An antibody Fv modelled against a DUF2190 family protein

Target, a DUF2190 family protein from Alphaproteobacteria: MKTYVQPGERITVTAAAAASAGDGVLIGNLFGVAFGDAEIGDSLTLATTGVYTMPKVSTDAFTVGAVAFWDDSNGVVTTDDDTGSNARIGLAVTAAGNPSASVNVRLDG

Starting antibody, heavy and light variable domains: VH: QVQLVQSGAEVKKPGSSVKVSCKASGGSIRRRAISWVRQAPGQGLEWMGGIFPVIDFTNYAQKFQGRVTITADESTSTAYMELSSLRSEDTAVYYCARAKGFKAGLGFWGQGTLVTVSS VL: DIVMTQSPDSLAVSLGERATINCKSSQSLLNIDTEINYLAWYQQKPGQPPKLLIYWASTRASGVPDRFSGSGSGTDFTLTISSLQAEDVAVYYCQQEYSDLWTFGQGTKVEIK

Predicted structure:
């Protein structure tokens, strides 16, 4: 197929901000988890699929299958869509209570 | 290029408390966990607790629960550790350390603050 | 609490030879959903703060020489220095980030024989 480029599970972009391995990175509607460290202007590979342990709003409680939203201003996962301002990034695959620091999220891709 | 600069050495009497500061420069403390780790003379590293400012999450090692308070001031990029009811065995170097990323190790360390507890 | 036990407590190795440090955890550090082992290694030279060497059991931190490598999974982990150099004389610590209550191993002192 002439339009096929790659599977899309990992996408390399130019880092718009410093990133460390494991960071959530949102570029427009593209969300991924940084595969390594990058400084502004470096190549940055994002994982767009798979399950990742991510920081969450500590008081938000997730059940398995709950929608995970990304609060980009704070760099955390939340249950709150913030009236559409927080992008959906995937689903929780473990329960994460109130309070707790993290949730495992399967990325939508 | 994050740098962590801690407050200076302190000499304290038993029963008092100490508050050590840890100021980040070259980066914010908001989106990374800050841990406090101490090391008594000739001993290993001991995690005391940490704070993750953006999610308002604080956790303490059981040994220090009730004696330690860890706080952060995001506006000054400064974390604090206060240890109360000091005893001579609390004599140690106290480090602050900032996570490199979420559960990706403590990548940045302060210079350490010697706290000496003696009569 | 997850107990981290290192062996040996001290180790003397000739320059250019391999140093091997073991770390055992009382519980698995493998997150089965992410397939990541939340285990880090630190180097501490006398009079200095610790320095991060390895995170996620086997990933070298930026600026760490290739002679340092981490391996293992679950409860058994190894730090290897493939060709010991003079500047590698230090105490080495493993540390778990699997739980919200972090713990260090007791340390392993590496010396030149």
């Amino acid at each position: 197929m002439k339009t096929y480029v790659q599977p899309g599970e990992r996408i390399t972009v130019t880092a718009a901000a410093a990133a460390s391995a494991g960071d959530g990175v949102l570029i427009g509607n593209l969300f991924g988890v940084a595969f390594g460290d990058a400084e502004i202007g470096d190549s940055l590979t994002l994982a767009t699929t798979g399950v990742y342990t991510m920081p969450k709003v500590s008081t938000d409680a997730f059940t398995v299958g709950a929608v995970a939203f990304w609060d980009d201003s704070n760099g955390v996962v939340t249950t709150d869509d913030d009236t559409g301002s927080n992008a959906r990034i995937g689903l929780a695959v473990t329960a994460a209570g109130n309070p707790s620091a993290s949730v495992n999220v399967r990325l939508d891709g | 290029q994050v740098q962590l600069v801690q407050s200076g050495a302190e000499v304290k009497k038993p029963g008092s408390s100490v508050k050590v500061s840890c100021k980040a420069s070259g980066g914010s403390i908001r989106r990374r966990a800050i841990s406090w780790v101490r090391q008594a003379p000739g001993q290993g590293l001991e995690w005391m607790g940490g704070i993750f400012p953006v999610i308002d999450f604080t956790n303490y090692a059981q040994k220090f629960q009730g004696r330690v308070t860890i706080t952060a001031d995001e506006s000054t990029s400064t974390a604090y550790m206060e240890l109360s009811s000091l005893r001579s065995e609390d004599t140690a170097v106290y480090y602050c350390a900032r996570a490199k990323g979420f559960k990706a190790g403590l990548g940045f360390w302060g210079q350490g603050t010697l706290v000496t507890v003696s009569s | 609490d997850i107990v981290m036990t290192q062996s040996p407590d001290s180790l003397a190795v000739s320059l250019g030879e391999r140093a091997t440090i073991n770390c055992k955890s009382s519980q698995s550090l493998l997150n089965i959903d992410t397939e990541i082992n939340y285990l880090a290694w630190y180097q501490q030279k006398p009079g200095q703060p610790p320095k991060l060497l390895i995170y996620w059991a086997s990933t070298r931190a930026s600026g760490v020489p290739d002679r340092f490598s981490g391996s293992g999974s679950g409860t058994d982990f190894t730090l290897t220095i493939s060709s010991l150099q003079a500047e590698d004389v230090a105490v080495y610590y493993c540390q778990q980030e699997y739980s919200d209550l972090w713990t260090f191993g007791q340390g392993t002192k590496v010396e030149i024989k």

The site combined strands of the target, notably Val51 to Pro55, with loops bearing Ser58, Asn74 and Ala101. Two acidic target residues, Asp23 and Asp37, formed salt bridges with heavy Arg32 and heavy Lys100. The heavy chain's CDR-H2 loop lay against Pro55 to Ser58 and neighbouring residues, while the light chain's CDR-L1 met Val51 to Thr53 and Asn104.

All structures and outcomes here were computed, and none was confirmed by experiment. Antibody residues are marked heavy or light and numbered sequentially along each chain; unmarked residues are the target's. Each mutant was compared with the parent sequence, the best design up to that point.

1. Light Ile36→Thr and light Tyr38→Phe, both in CDR-L1, gave a predicted gain. Light residue 36 had no lasting contact with the target in either form. Light Tyr38 had hydrogen bonded to Thr53, and phenylalanine, lacking the hydroxyl, rested against that residue instead. Heavy Lys103 also came to touch Thr53, and heavy Phe57 reached Pro99. Threonine offers a methyl group as well as a hydroxyl, so a nonpolar neighbour may have suited it, though neither swap was tested alone. Both entered the parent sequence.

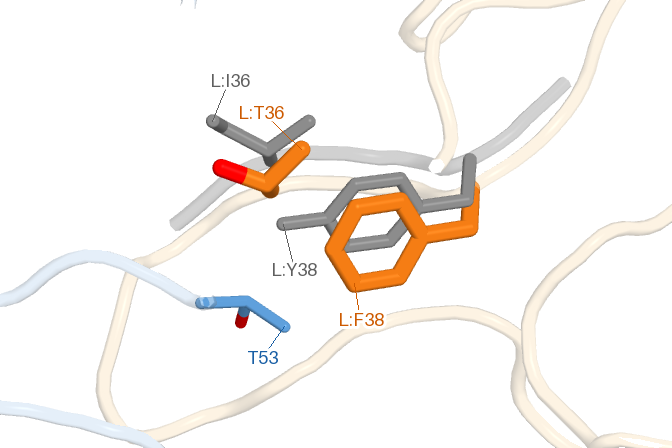
Light Tyr38→Phe and light Ile36→Thr with target Thr53, showing old side chains in gray, new ones in orange and target residues in blue. Only one of the repeated predictions is pictured each time, with dashes for its possible hydrogen bonds; the text goes by what most predictions agree on, which may be fewer bonds.

2. The mutant with heavy Arg31→Lys in CDR-H1 and light Asp100→Gln in CDR-L3 scored below the parent sequence. Heavy Arg31 had hydrogen bonded to the backbone of Asp72 and Ser73 while leaning on Asn74. Lysine kept the latter two contacts but lost Asp72, plausibly because its compact amine could not span the backbone as a broad guanidinium group could. Light Gln100 added a hydrogen bond to the Ala101 backbone, which aspartate had only grazed, but the pair still fell short and was dropped.

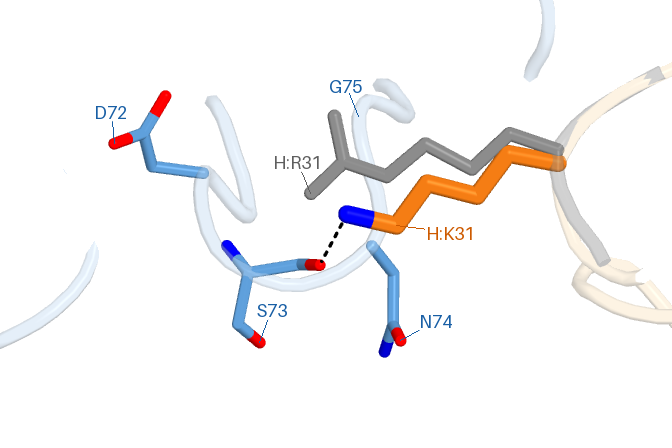
Heavy Arg31→Lys beside target Asp72, Ser73, Asn74 and Gly75.

3. Heavy Arg32→Tyr in CDR-H1, together with light Phe38→Leu, made the antibody less likely to bind, by the model. The salt bridge to Asp23 became a hydrogen bond from a neutral hydroxyl, removing the attraction between opposite charges. Light Leu38 did not hold the ring's contact with Thr53, and heavy Lys103 left that residue too. Either change could have contributed, and neither was kept.

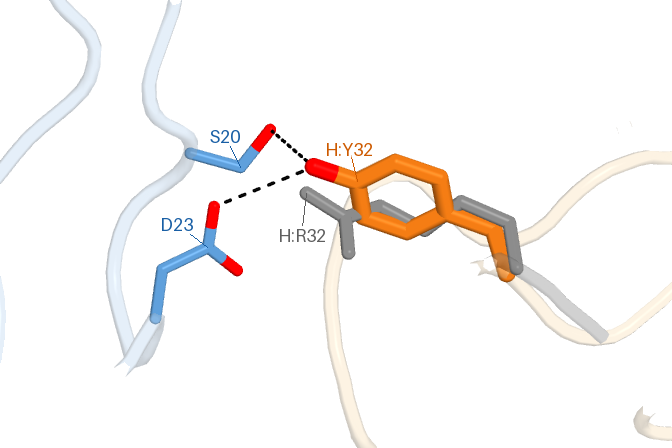
Heavy Arg32→Tyr near target Ser20 and Asp23.

4. A large predicted loss followed heavy Arg32→His and heavy Val54→Leu, the latter in CDR-H2. The model could not place this antibody reliably, so no new contacts could be read. Histidine is shorter than arginine and mostly neutral, a poor prospect for the salt bridge to Asp23, and leucine may have been too bulky where valine had touched Asn74. Both explanations remained conjecture, and the parent sequence stood.

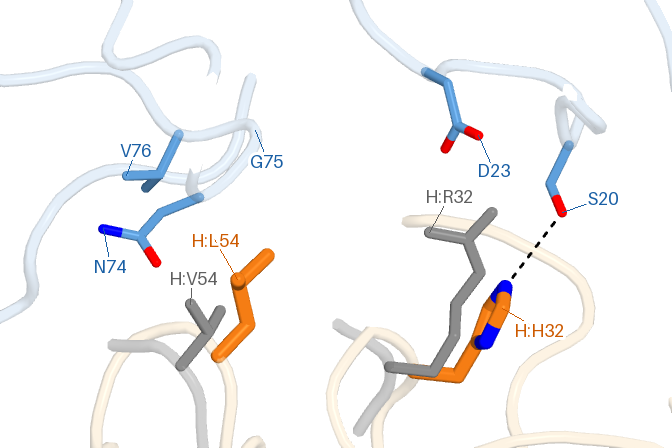
Heavy Val54→Leu and heavy Arg32→His with target Ser20, Asp23, Asn74, Gly75 and Val76.

5. With heavy Pro53→Leu in CDR-H2 and light Asp33→Tyr in CDR-L1, the mutant scored above the parent sequence. Light Asp33 had touched Val93 and hydrogen bonded to Asn104. Tyrosine gave up that bond and lay across Val93 and Thr94, a surface whose methyl groups probably suited a ring better than a carboxylate. Heavy residue 53 made no persistent target contact before or after, yet nearby heavy Val54 reached Val76, and heavy Ile55 gained a hydrogen bond between its backbone and that of Ser58. Removing proline may have let the loop settle differently. Both swaps were carried forward.

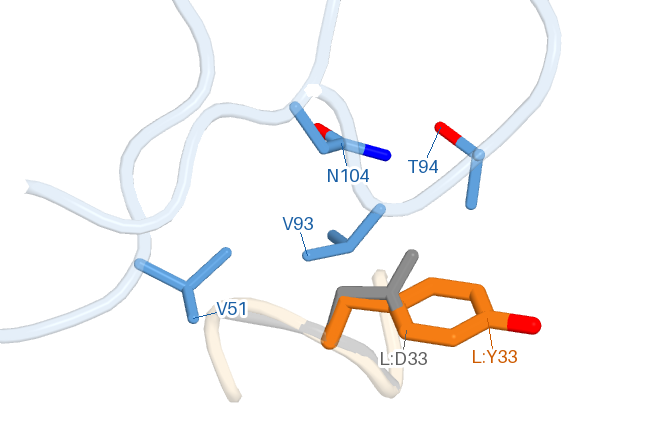
Light Asp33→Tyr with target Val51, Val93, Thr94 and Asn104.

6. Heavy Arg32→Glu combined with the reversion light Phe38→Tyr left the antibody far less likely to bind, by the model. In this parent sequence the arginine hydrogen bonded to Ser20 as well as pairing with Asp23. Glutamate held neither contact and brought a negative charge to an acidic spot. Light Tyr38 recovered its original hydrogen bond to Thr53, so the charge reversal seemed the likelier cause. The pair was discarded.

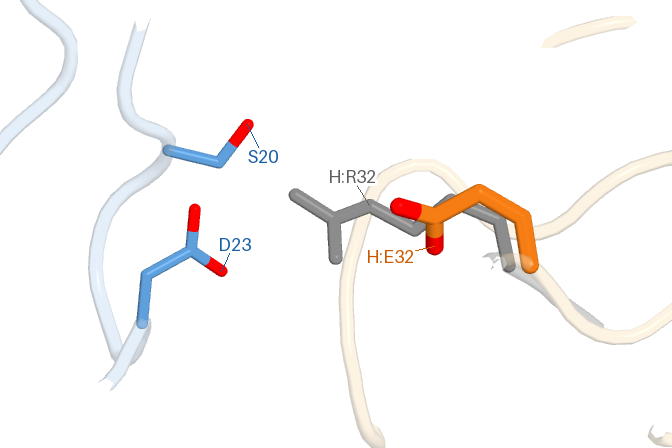
Heavy Arg32→Glu near target Ser20 and Asp23.

7. Heavy Val54→Ala and light Asp100→Glu produced a predicted gain. Alanine still touched Asn74 but no longer Val76, while its neighbour heavy Ile55 gained contact with Pro55, as though a smaller side chain let the loop sit closer. Glutamate, longer than aspartate by a methylene group, reached Ser100 and hydrogen bonded to the Ala101 backbone. Glutamine had also bonded there in mutant 2, which lost ground overall, so such a bond did not guarantee an improvement. The two swaps joined the parent sequence with their shares unresolved.

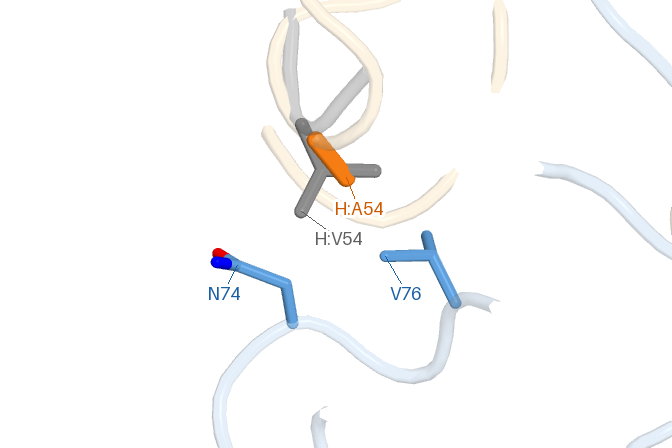
Heavy Val54→Ala beside target Asn74 and Val76.

8. The swaps light Phe38→Ile and light Glu100→Ser brought a predicted loss. Serine was apparently too short to reach Ser100 or the Ala101 backbone. Isoleucine lost touch with Thr53, which also lost its contact with heavy Lys103 and its hydrogen bond with light Asn31. The interface thus thinned at both positions, and the mutant was set aside.

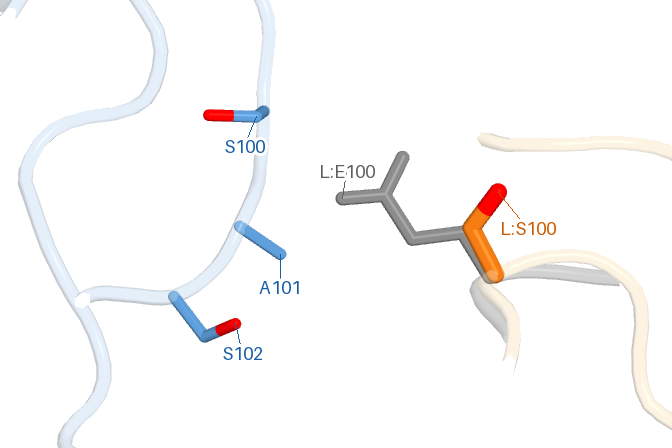
Light Glu100→Ser with target Ser100, Ala101 and Ser102.

9. Pairing heavy Arg31→Lys with heavy Arg32→Glu gave a mutant that scored far below the parent sequence. As before, lysine lost the bond to the Asp72 backbone, and glutamate engaged neither Ser20 nor Asp23. Both mutants carrying this glutamate fell steeply despite different accompanying swaps, which strengthened the inference that an acid was unwelcome opposite Asp23. Both arginines stayed.

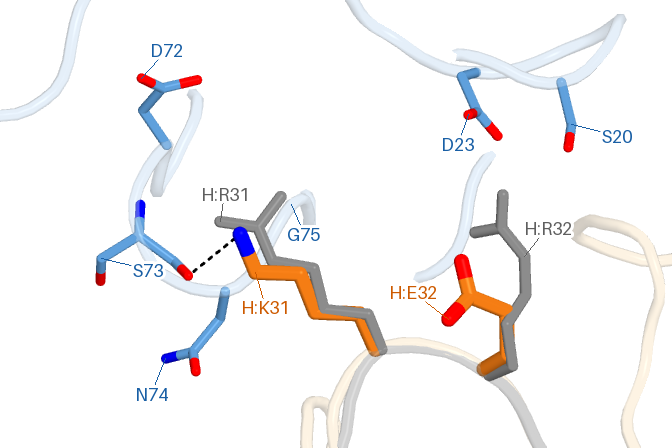
Heavy Arg31→Lys and heavy Arg32→Glu with target Ser20, Asp23 and Asp72 to Gly75.

10. For heavy Arg32→Lys with heavy Ala54→Tyr, the predicted loss was large. Lysine preserved the salt bridge to Asp23 but not the hydrogen bond to Ser20. Tyrosine moved off Asn74 onto Pro55 and Val76, and other contacts disappeared: heavy Phe52 with Pro55, heavy Phe57 with Ser100, and heavy Arg31 with the Ser73 backbone. The ring may have pushed its neighbours away from the target, so lysine could not be judged separately. Neither swap was retained.

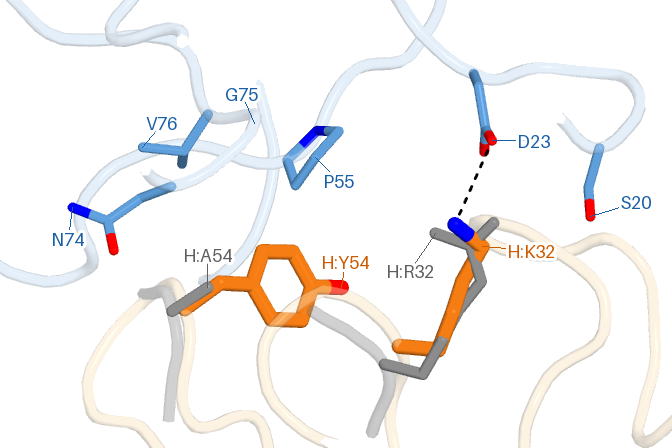
Heavy Ala54→Tyr and heavy Arg32→Lys with target Ser20, Asp23, Pro55 and Asn74 to Val76.

11. Heavy Phe57→Tyr in CDR-H2 and heavy Phe102→Lys in CDR-H3 made the design much less likely to bind, by the model. Heavy Tyr57 kept the contacts with Ser58, Ser100 and Ala101 and added Pro99. Heavy Phe102, however, had covered Thr53, Met54, Pro55 and Ser102, whereas lysine touched only Pro55, and light Phe38 also parted from Thr53. Putting a flexible, charged chain in place of a flat ring on this uncharged patch was probably the main cost. The parent sequence was unchanged.

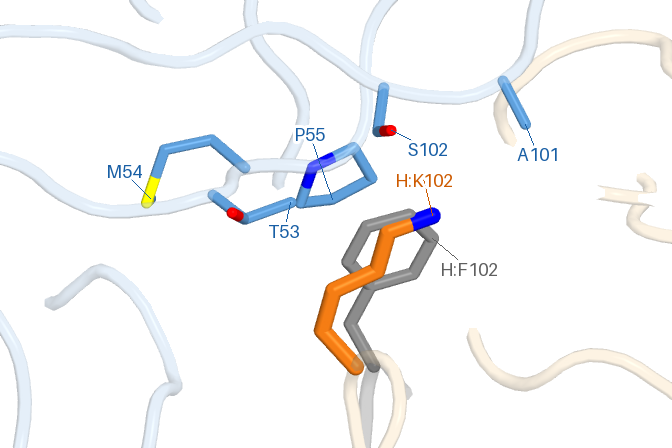
Heavy Phe102→Lys against target Thr53, Met54, Pro55, Ala101 and Ser102.

12. The mutant bearing heavy Phe102→Asp and, in CDR-L1, light Asn31→Tyr scored well below the parent sequence. Aspartate, like lysine, retained only Pro55, suggesting that neither charge could substitute for the ring. Light Tyr31 still hydrogen bonded to Asn104 but merely rested on Thr53, to which asparagine had bonded. Light Thr34 also lost Val51 and Thr53, and light Glu100 came away from Ser100. Both swaps were rejected.

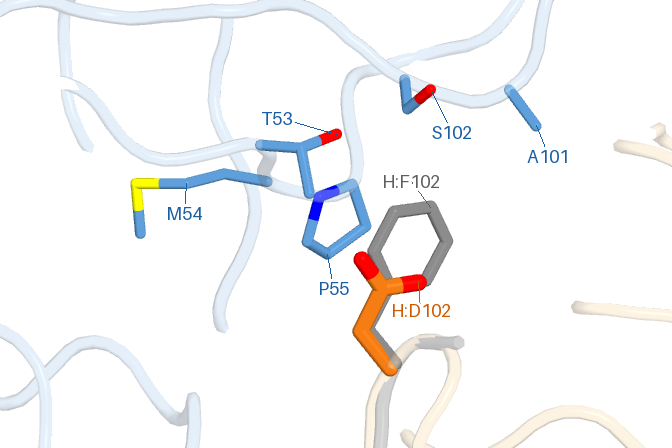
Heavy Phe102→Asp against target Thr53, Met54, Pro55, Ala101 and Ser102.

13. Light Thr34→Ser and light Phe38→Thr, both in CDR-L1, left the prediction essentially unchanged. Light Thr34 had lain along Val51, Tyr52 and Thr53; serine stayed against Tyr52 and formed a hydrogen bond to Thr53. Light Thr38 had no stable target contact. The new bond may have offset the lost packing, or the ring may have mattered less than mutants 3 and 8 implied. With no gain, the parent sequence was kept.

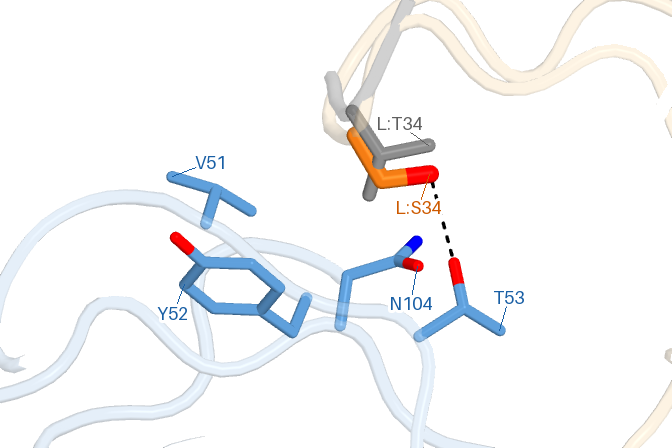
Light Thr34→Ser with target Val51, Tyr52, Thr53 and Asn104.

14. A steep predicted loss came from heavy Arg32→Trp with heavy Ile55→Leu. Leucine reproduced the isoleucine's contacts, touching Pro55, Lys56, Val76 and Ala101 and keeping the backbone hydrogen bonds with Ser58, although heavy Phe52 slipped off Pro55. Tryptophan only brushed Asp23 and made no bond to Ser20. The missing charged interaction was the more evident explanation, and the mutant went no further.

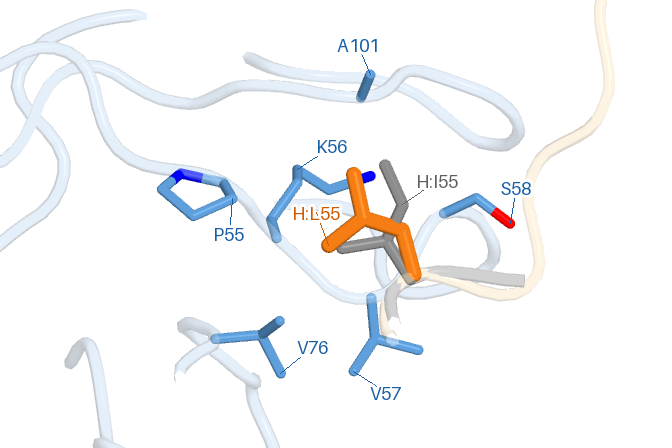
Heavy Ile55→Leu among target Pro55, Lys56, Val57, Ser58, Val76 and Ala101.

15. Heavy Arg32→Ser plus heavy Ala54→His scored far below the parent sequence. The short, neutral serine reached neither Ser20 nor Asp23. Histidine traded Asn74 for Val76, while heavy Arg31 lost its bond to Ser73, heavy Ile55 lost its backbone pairing with Ser58, and light Glu100 left Ser100. As with tyrosine, added bulk at heavy position 54 appeared to disturb the surrounding fit. Neither swap was adopted.

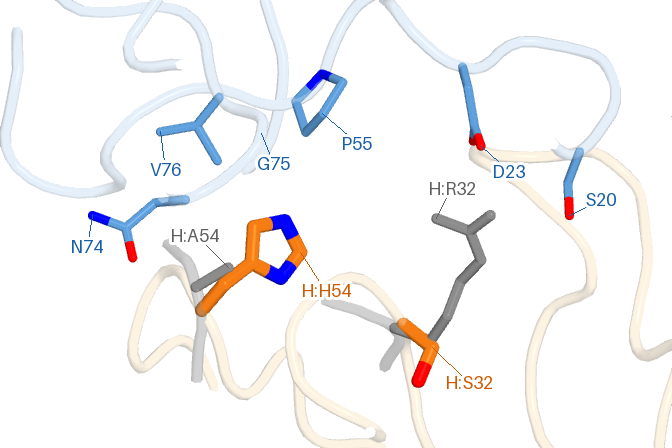
Heavy Ala54→His and heavy Arg32→Ser with target Ser20, Asp23, Pro55 and Asn74 to Val76.

16. With heavy Arg31→Asn and light Asn31→His, the antibody was less likely to bind, by the model. Heavy Asn31 only skimmed Ser73 and Asn74, evidently too short to make the arginine's backbone hydrogen bonds. Light His31 kept the bond to Asn104 but not that to Thr53. Each swap removed polar contacts, and both were dropped.

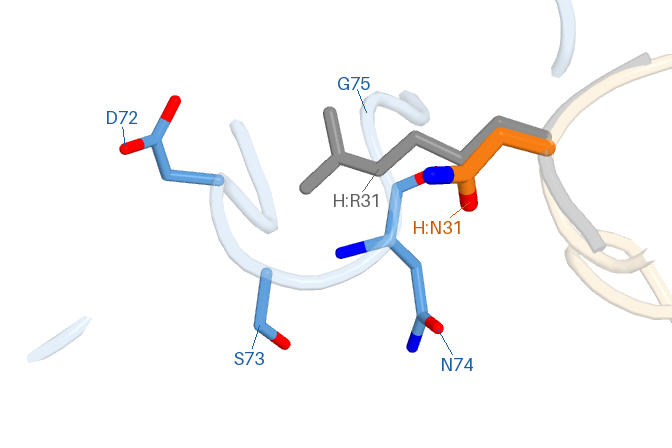
Heavy Arg31→Asn beside target Asp72, Ser73, Asn74 and Gly75.

The best design overall was mutant 7, which scored far above the starting antibody and had a confidently predicted interface. It carried heavy Pro53→Leu and Val54→Ala, and light Asp33→Tyr, Ile36→Thr, Tyr38→Phe and Asp100→Glu.

Final sequences: VH: QVQLVQSGAEVKKPGSSVKVSCKASGGSIRRRAISWVRQAPGQGLEWMGGIFLAIDFTNYAQKFQGRVTITADESTSTAYMELSSLRSEDTAVYYCARAKGFKAGLGFWGQGTLVTVSS VL: DIVMTQSPDSLAVSLGERATINCKSSQSLLNIYTETNFLAWYQQKPGQPPKLLIYWASTRASGVPDRFSGSGSGTDFTLTISSLQAEDVAVYYCQQEYSELWTFGQGTKVEIK

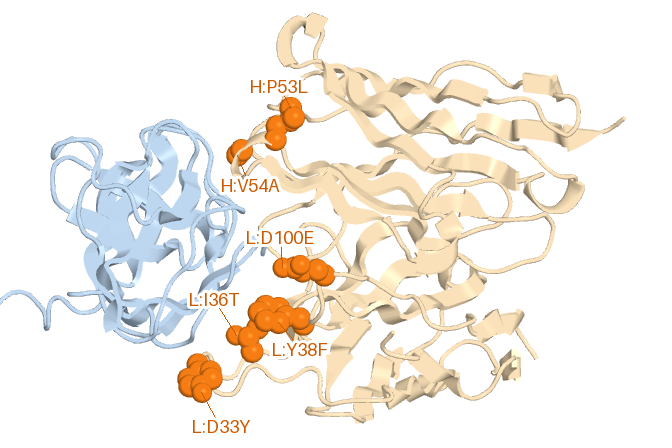
The whole final complex, with the target in pale blue, the antibody in pale orange and side chains that differ from the start as orange spheres.

Because swaps always came in pairs, the preferences at single positions were inferences. The predictions most consistently favored arginine at heavy 32, to engage Asp23 and Ser20, and phenylalanine at heavy 102, to cover Thr53 to Pro55 and Ser102. They also favored arginine at heavy 31 for the Asp72 and Ser73 backbone, and a small side chain at heavy 54, beside an aliphatic heavy 55 whose backbone paired with Ser58. Heavy Lys100, which paired with Asp37, was never varied.

On the light chain, the predictions favored tyrosine at 33 over Val93 and Thr94, asparagine at 31 to bridge Thr53 and Asn104, and glutamate at 100 to reach Ser100 and Ala101. Phenylalanine suited light 38, though threonine was tolerated there alongside serine at light 34. The features to avoid, by the model, were an acidic or neutral residue facing Asp23, a charge in place of heavy Phe102, and bulk at heavy 54.